User: Which surface does my 64-residue minibinder cover? Its target is an AMP-dependent synthetase/ligase domain-containing protein from Verrucomicrobiota.

Target: MFHRLGDTGYLDADGRLWFCGRKAERVETADGPLYTEQVEPIFNTHADVRRCALIGLGERGRQRPAIVVEPTSWDFVTSSADCRRFARELREIAKRFPHTSGIMLFYFREKFPVDVRHNAKIHRLTLTRWAAEGATGYESDPKR

Starting binder: MFTEEDREELEPYKELIEIAFELKGRGEKERARDLFLAIYSYLKTQNEELGEKFFKAFEEIFFQ

Predicted structure:
Amino acid sequence: MFHRLGDTGYLDADGRLWFCGRKAERVETADGPLYTEQVEPIFNTHADVRRCALIGLGERGRQRPAIVVEPTSWDFVTSSADCRRFARELREIAKRFPHTSGIMLFYFREKFPVDVRHNAKIHRLTLTRWAAEGATGYESDPKR
Amino acid sequence: MFTEEDREELEPYKELIEIAFELKGRGEKERARDLFLAIYSYLKTQNEELGEKFFKAFEEIFFQ
């Protein structure tokens, strides 16, 4: 396997890198699949995002996509008003592109669980359980 | 070479492509590269030929 970007590993020798292992992390919405490598870098363009993770909530084929954000400073998310403002900013980013335009739900977490055996790769299953089991989500609703 | 049809299909991503160039120009090489690859990956799943054209056209810029 050929790795042109170090730990991200985007292409193999025949140009088919992103197909290995990334299907397991896809979010299967009613409108089709969303892939982490196609979505997360778009939200990383926000200056206050240290990193983010795409997760899917609910049943496969009908999952609701959400973005969990690890902010650059926890000071940005100390109140629900701060989180709603941050979610609105992320929603404005999501709306600009066809494949992310359906993403309306955001979570904030001080630290992501990571798999140290794979260069601190984000442990998205843990984030998904955490969100599903009671974390507060912020759905952006510009009308309200 | 991008055809007229190729350019129409790329149009929704023009702004994102511009952001990738801006990040590169600011020295945020990893963010620029990751964004470029996000666009490439999505384009390839929609239109494999267009995705490969896009990668070939811009890879030298984002991997320097």

Advisor: The binder's first two helices lie across two helical stretches of the target, Gln38 to Thr45 and Arg96 to His99. All structures and binding outcomes here are computed, not measured.

User: Tell me if Y13K/R33F/K44R compromises binding.

Advisor: Yes, predicted binding is compromised, so the starting design remains the current lead. In binder helix 1, Lys13 keeps tyrosine's hydrogen bond to target His99 but loses its packing against Phe97 and Pro98. In helix 2, Phe33 reaches target Tyr10 and Trp18, while Arg44 sits near target Arg4. Lost packing and charge repulsion may both contribute.

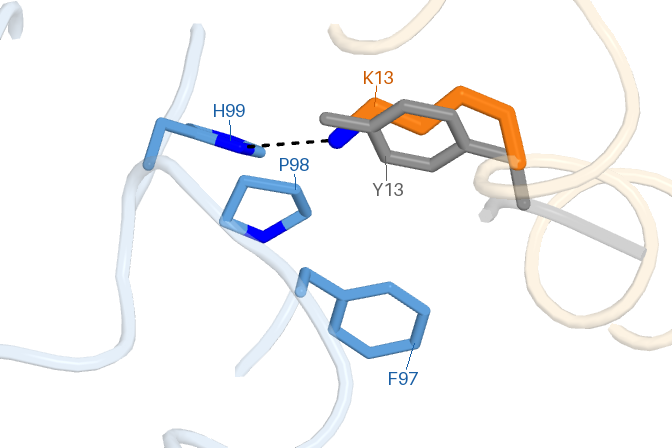
Y13K beside target Phe97, Pro98 and His99, with the old side chain gray, the new one orange and target residues blue. These views use one predicted model apiece and draw its polar contacts as dashes; some don't hold up in repeat predictions, and the text doesn't count them.

User: If we introduce E15D/R31K, should we expect the binder to improve?

Advisor: Yes, improvement is expected, and this becomes the current lead. The shorter Asp15 in helix 1 keeps the salt bridge to target Arg96. In helix 2, Lys31 gives up arginine's hydrogen bond to the target's Val49 backbone and only grazes Asn44. The binder shifts, but these contacts don't explain the gain.

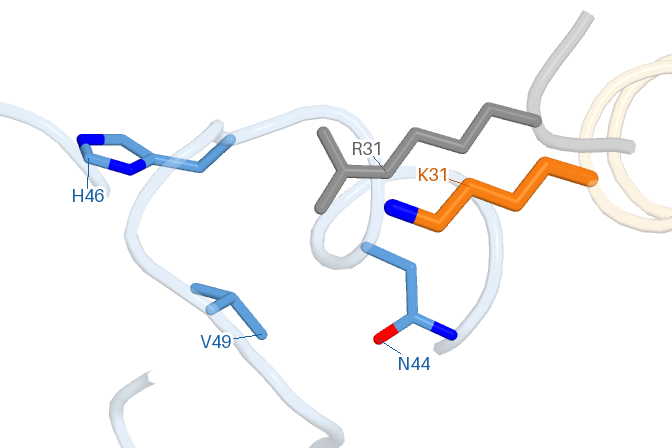
R31K near target Asn44, His46 and Val49.

User: I'm thinking about Y13W/Y40S. Worth it?

Advisor: Probably not; binding is predicted to fall. Trp13 covers target Phe97, Pro98 and His99 without tyrosine's hydrogen bond, and Ser40 in helix 2 loses the ring that rests on target Tyr10. Either the added bulk or the missing ring could be responsible.

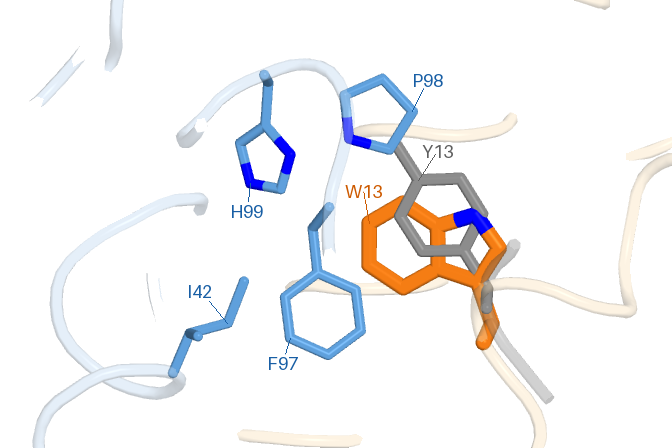
Y13W among target Ile42, Phe97, Pro98 and His99.

User: Will the target be bound less tightly after Y42H/K44E/E52K?

Advisor: Yes, less tightly, according to the prediction. Binder His42 still meets target His99, Glu44 brushes target Thr8, and Lys52 in helix 3 makes no lasting contact. The binder moves and its Leu35 leaves target Pro41, which may account for some of the decline.

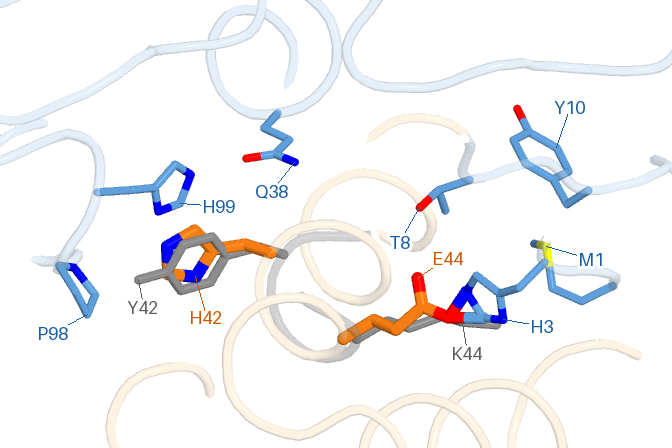
Y42H and K44E, with target residues including Thr8, Gln38 and His99.

User: Tell me if I19Y/L35M compromises binding.

Advisor: It does in the model. Tyr19 in helix 1 rests on target Thr45, as isoleucine does. In helix 2, however, Leu35 spans target Pro41, Ile42 and Thr45, whereas Met35 keeps only Pro41. Branched leucine may fit this largely nonpolar patch better, though the bulky tyrosine could also displace the binder.

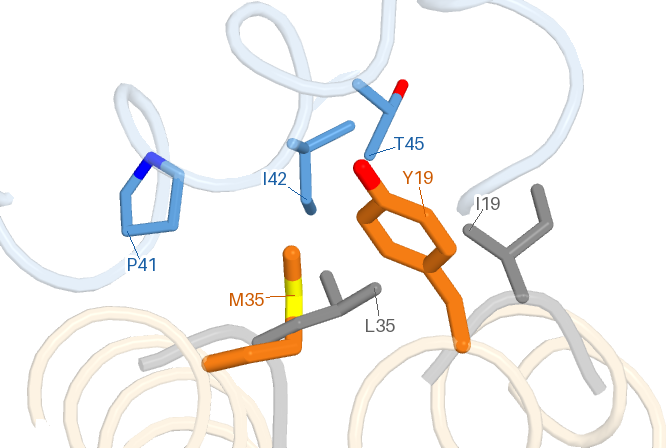
L35M and I19Y against target Pro41, Ile42 and Thr45.

User: Should we expect an improvement from E49K/F63L?

Advisor: Yes, predicted binding improves, and both mutations join the current lead. Both lie in helix 3, where Leu63 gains a hydrophobic contact with target Phe2. Position 49 reverses its charge without steadily touching the target. The new contact may help, but this step can't separate the two effects.

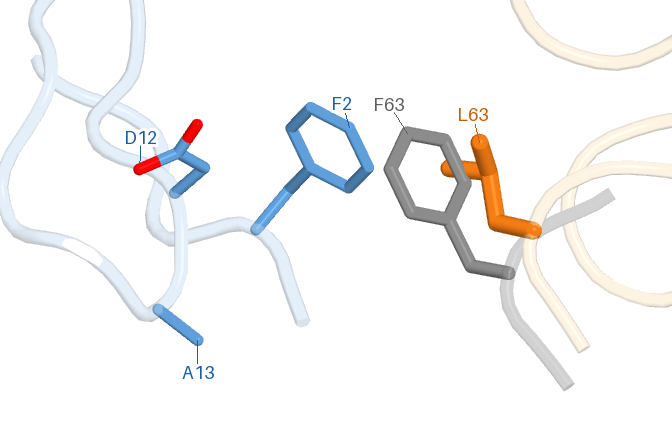
F63L near target Phe2, Asp12 and Ala13.

User: Is Y13W/D34V worth trying?

Advisor: Probably not; a large fall in binding is predicted. Trp13 loses the packing on target Pro98 and the hydrogen bond to His99, while Val34 in helix 2 touches target Pro41 as aspartate does. Both steps containing Trp13 shift the binder and fare worse, suggesting that the ring is too large, though neither tests it alone.

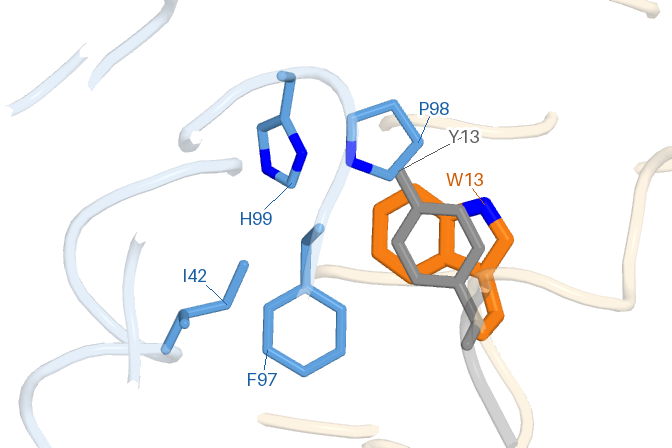
Y13W beside target Ile42, Phe97, Pro98 and His99.

User: Will the target be held less tightly after P12F/E52D?

Advisor: Yes, far less tightly in the model. Phe12 in helix 1 keeps proline's contact with target Pro98, but binder Tyr13 loses its own. In the current lead, Glu52 forms a salt bridge with target Arg4, which the shorter Asp52 apparently can't reach. Either disruption could matter.

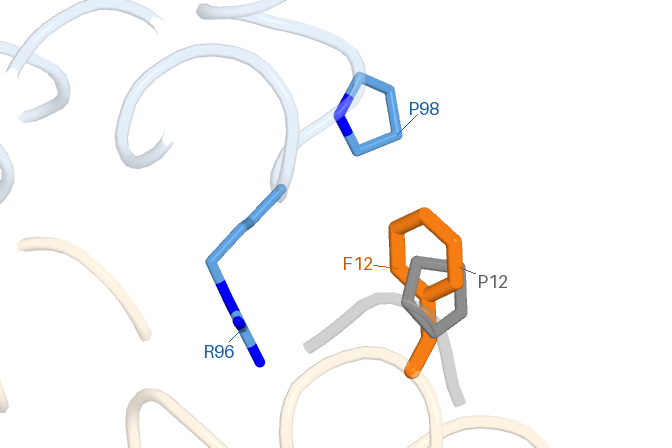
P12F beside target Arg96 and Pro98.

User: Tell me whether A38K/E48Y compromises binding.

Advisor: Yes, predicted binding suffers severely, and the binder can't be placed reliably. Ala38 in helix 2 normally nestles against target Gln38 and Pro41, while Glu48 in helix 3 has no stable partner. A long, charged lysine probably doesn't fit in alanine's space, though that is inferred from the current lead's structure.

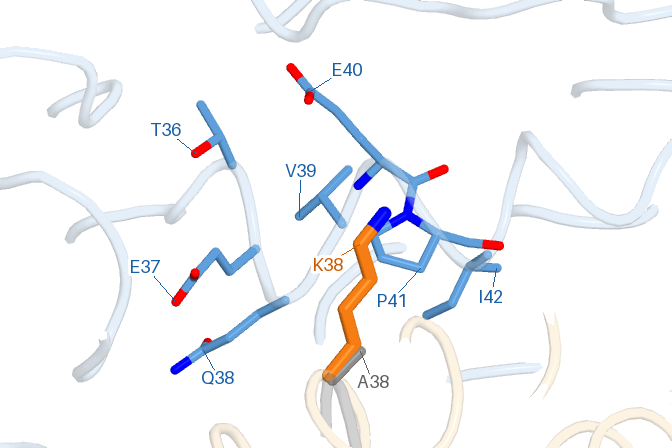
A38K laid onto the earlier design's pose, amid target Thr36 to Ile42.

User: If we introduce Y40R/K44R, should the binder improve?

Advisor: No, expect a decline. Arg40 trades tyrosine's packing on target Tyr10 for a glancing contact with Asp7. Arg44 avoids lysine's closeness to target Arg4 but gains no partner. Losing the aromatic contact is a plausible cost, as in the step containing Y40S.

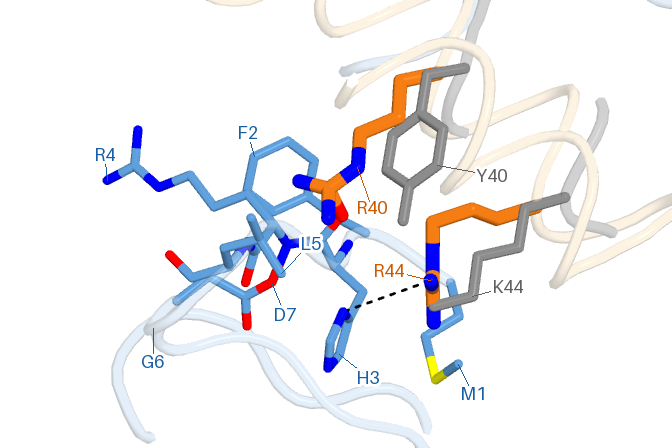
Y40R and K44R near target Met1 to Asp7.

User: I'm considering P12T/A38G. Worth it?

Advisor: Not for binding; no meaningful change is expected, so the current lead stays. Thr12 only skims target Pro98, and Gly38 loses alanine's snug contact with target Gln38 and Pro41. Binder Tyr13 also loses packing and its hydrogen bond. As the binder shifts, its Lys31 gains a hydrogen bond to the target's Val49 backbone, which may partly compensate.

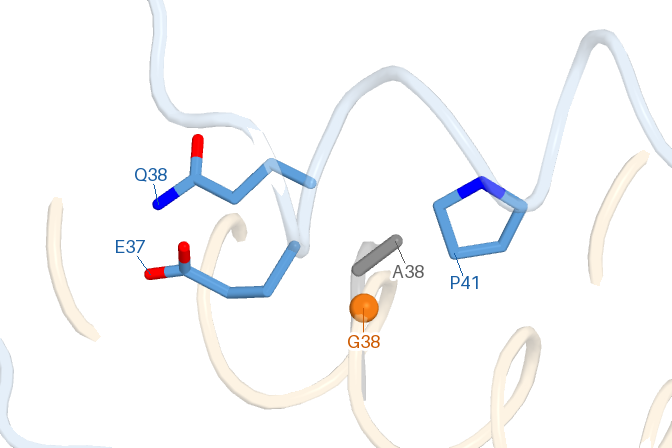
A38G beside target Glu37, Gln38 and Pro41.

User: Will the target be bound less tightly after D15Q/I19A/E52P?

Advisor: Yes, much weaker binding is predicted. Gln15 reduces the salt bridge with target Arg96 to a hydrogen bond, and Ala19 hardly reaches target Thr45. Pro52 loses the salt bridge to target Arg4 and may distort helix 3. No single loss can take the blame.

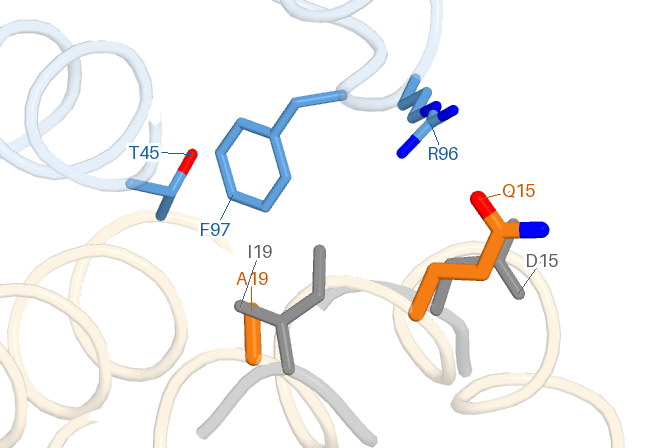
D15Q and I19A with target Thr45, Arg96 and Phe97.

User: Tell me if R33Q/E52Y/F55D compromises binding.

Advisor: Yes, the predicted loss is large. Position 33 stays out of contact, Tyr52 exchanges the salt bridge with target Arg4 for a hydrogen bond and packing with Asp14, and Asp55 newly pairs with target Arg16 and touches Trp18. These contacts come with a shifted binder. Its Phe55 has no steady target partner and may support the binder's own core, where a charge would be costly.

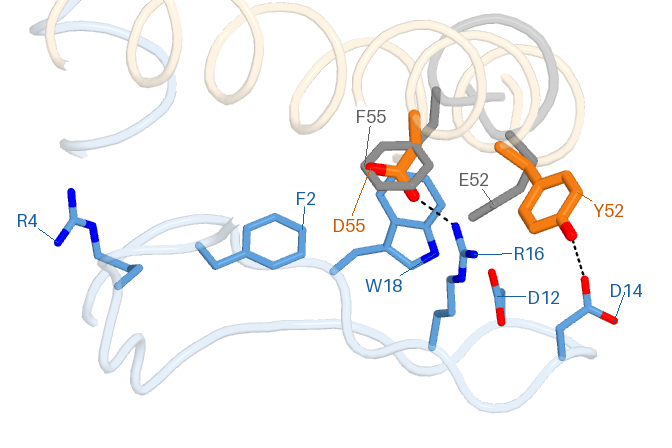
F55D and E52Y, with target residues including Arg4, Asp14, Arg16 and Trp18.

User: Should we expect D34S/E48K to improve the binder?

Advisor: No, expect binding to decline. Ser34 touches target Pro41 just as aspartate does, and position 48 stays clear of the target, so the contacts offer no explanation.

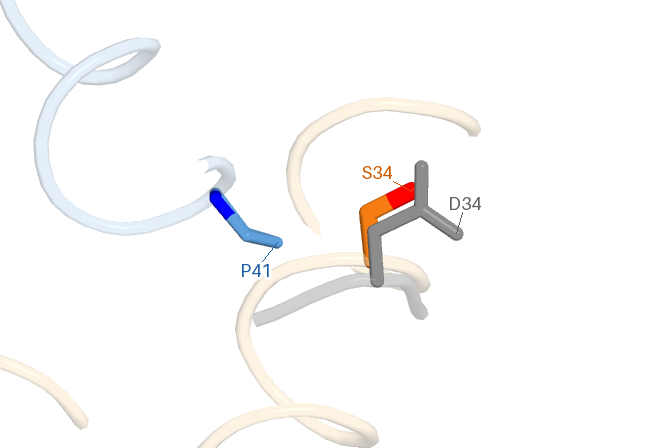
D34S beside target Pro41.

User: I'm thinking about Y13M/E60D/L63F. Worth it?

Advisor: Probably, yes. A gain in binding is predicted, making this the current lead. Met13 covers target Phe97, Pro98 and His99 without tyrosine's hydrogen bond, and binder Asp15 now touches Phe97 too. Asp60 in helix 3 has no target partner, while the restored Phe63 keeps the contact with target Phe2. Flexible, nonpolar methionine may mold well to its patch, though it isn't tested alone.

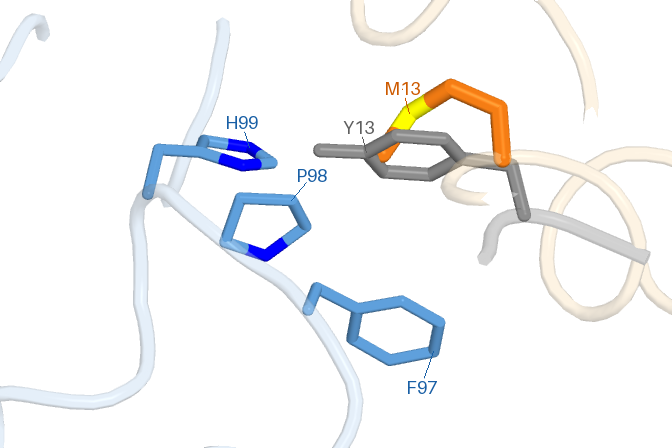
Y13M against target Phe97, Pro98 and His99.

User: Will the target be held less tightly after I19L/S41L/F63Y?

Advisor: Yes, far less tightly, by prediction. Leu19 still meets target Thr45, and Tyr63 still meets target Phe2. In helix 2, Leu41 keeps the backbone hydrogen bond to target Gln38 but loses the one from serine's hydroxyl, and binder Tyr42 loses its packing on Gln38. That polar site may favor a small hydrogen-bonding partner, although the other mutations could contribute.

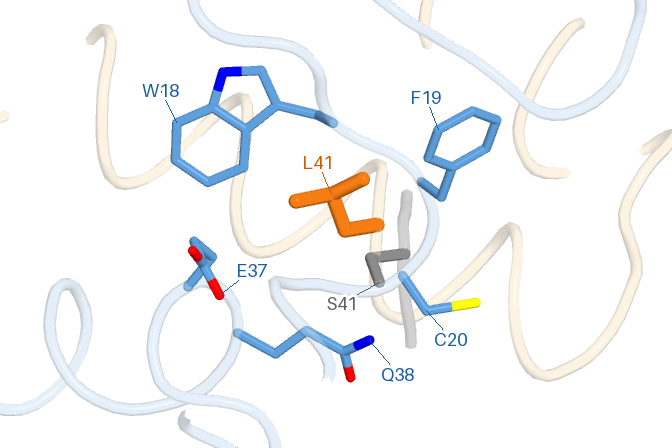
S41L, with target residues including Phe19, Glu37 and Gln38.

User: Which design is best overall, and what does this target want from a binder?

Advisor: The best carries Y13M/E15D/R31K/E49K/E60D. It is predicted to bind far better than the start, with a confidently modelled interface.

Final binder: MFTEEDREELEPMKDLIEIAFELKGRGEKEKARDLFLAIYSYLKTQNEKLGEKFFKAFEDIFFQ

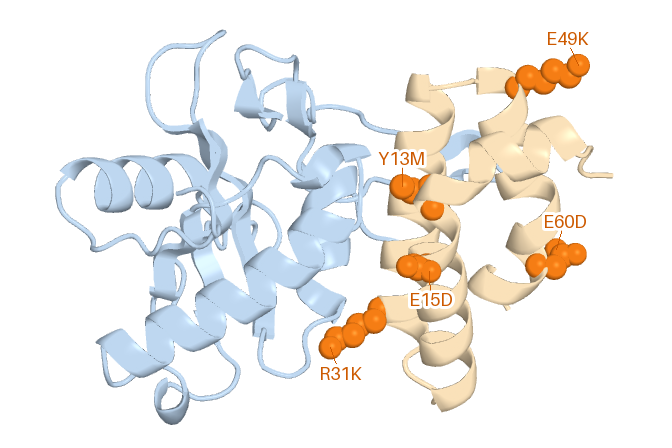
The final complex, with the target pale blue, the binder pale orange and side chains that differ from the start as orange spheres.

Because the mutations come in groups, each preference is an inference. In helix 1, the predictions favor nonpolar Pro12, Met13 and Leu16 over the target's Phe97 and Pro98 patch, an acidic residue at 15 facing target Arg96, and Ile19 on target Thr45.

In helix 2, they favor Lys31 at the target's Asn44 backbone and Leu35 across target Pro41 and Ile42. Around target Gln38, they favor a small residue at 38, hydrogen-bonding Ser41 and aromatic Tyr42. In helix 3, either leucine or phenylalanine at 63 can cover target Phe2.

The predictions disfavor lysine or tryptophan at binder position 13, large side chains at 12, 38 or 41, and a charge at 55. Steps that replace binder Asp34, Tyr40 or Glu52 also fare worse, so these are worth keeping even though they make no steady target contact in the final model.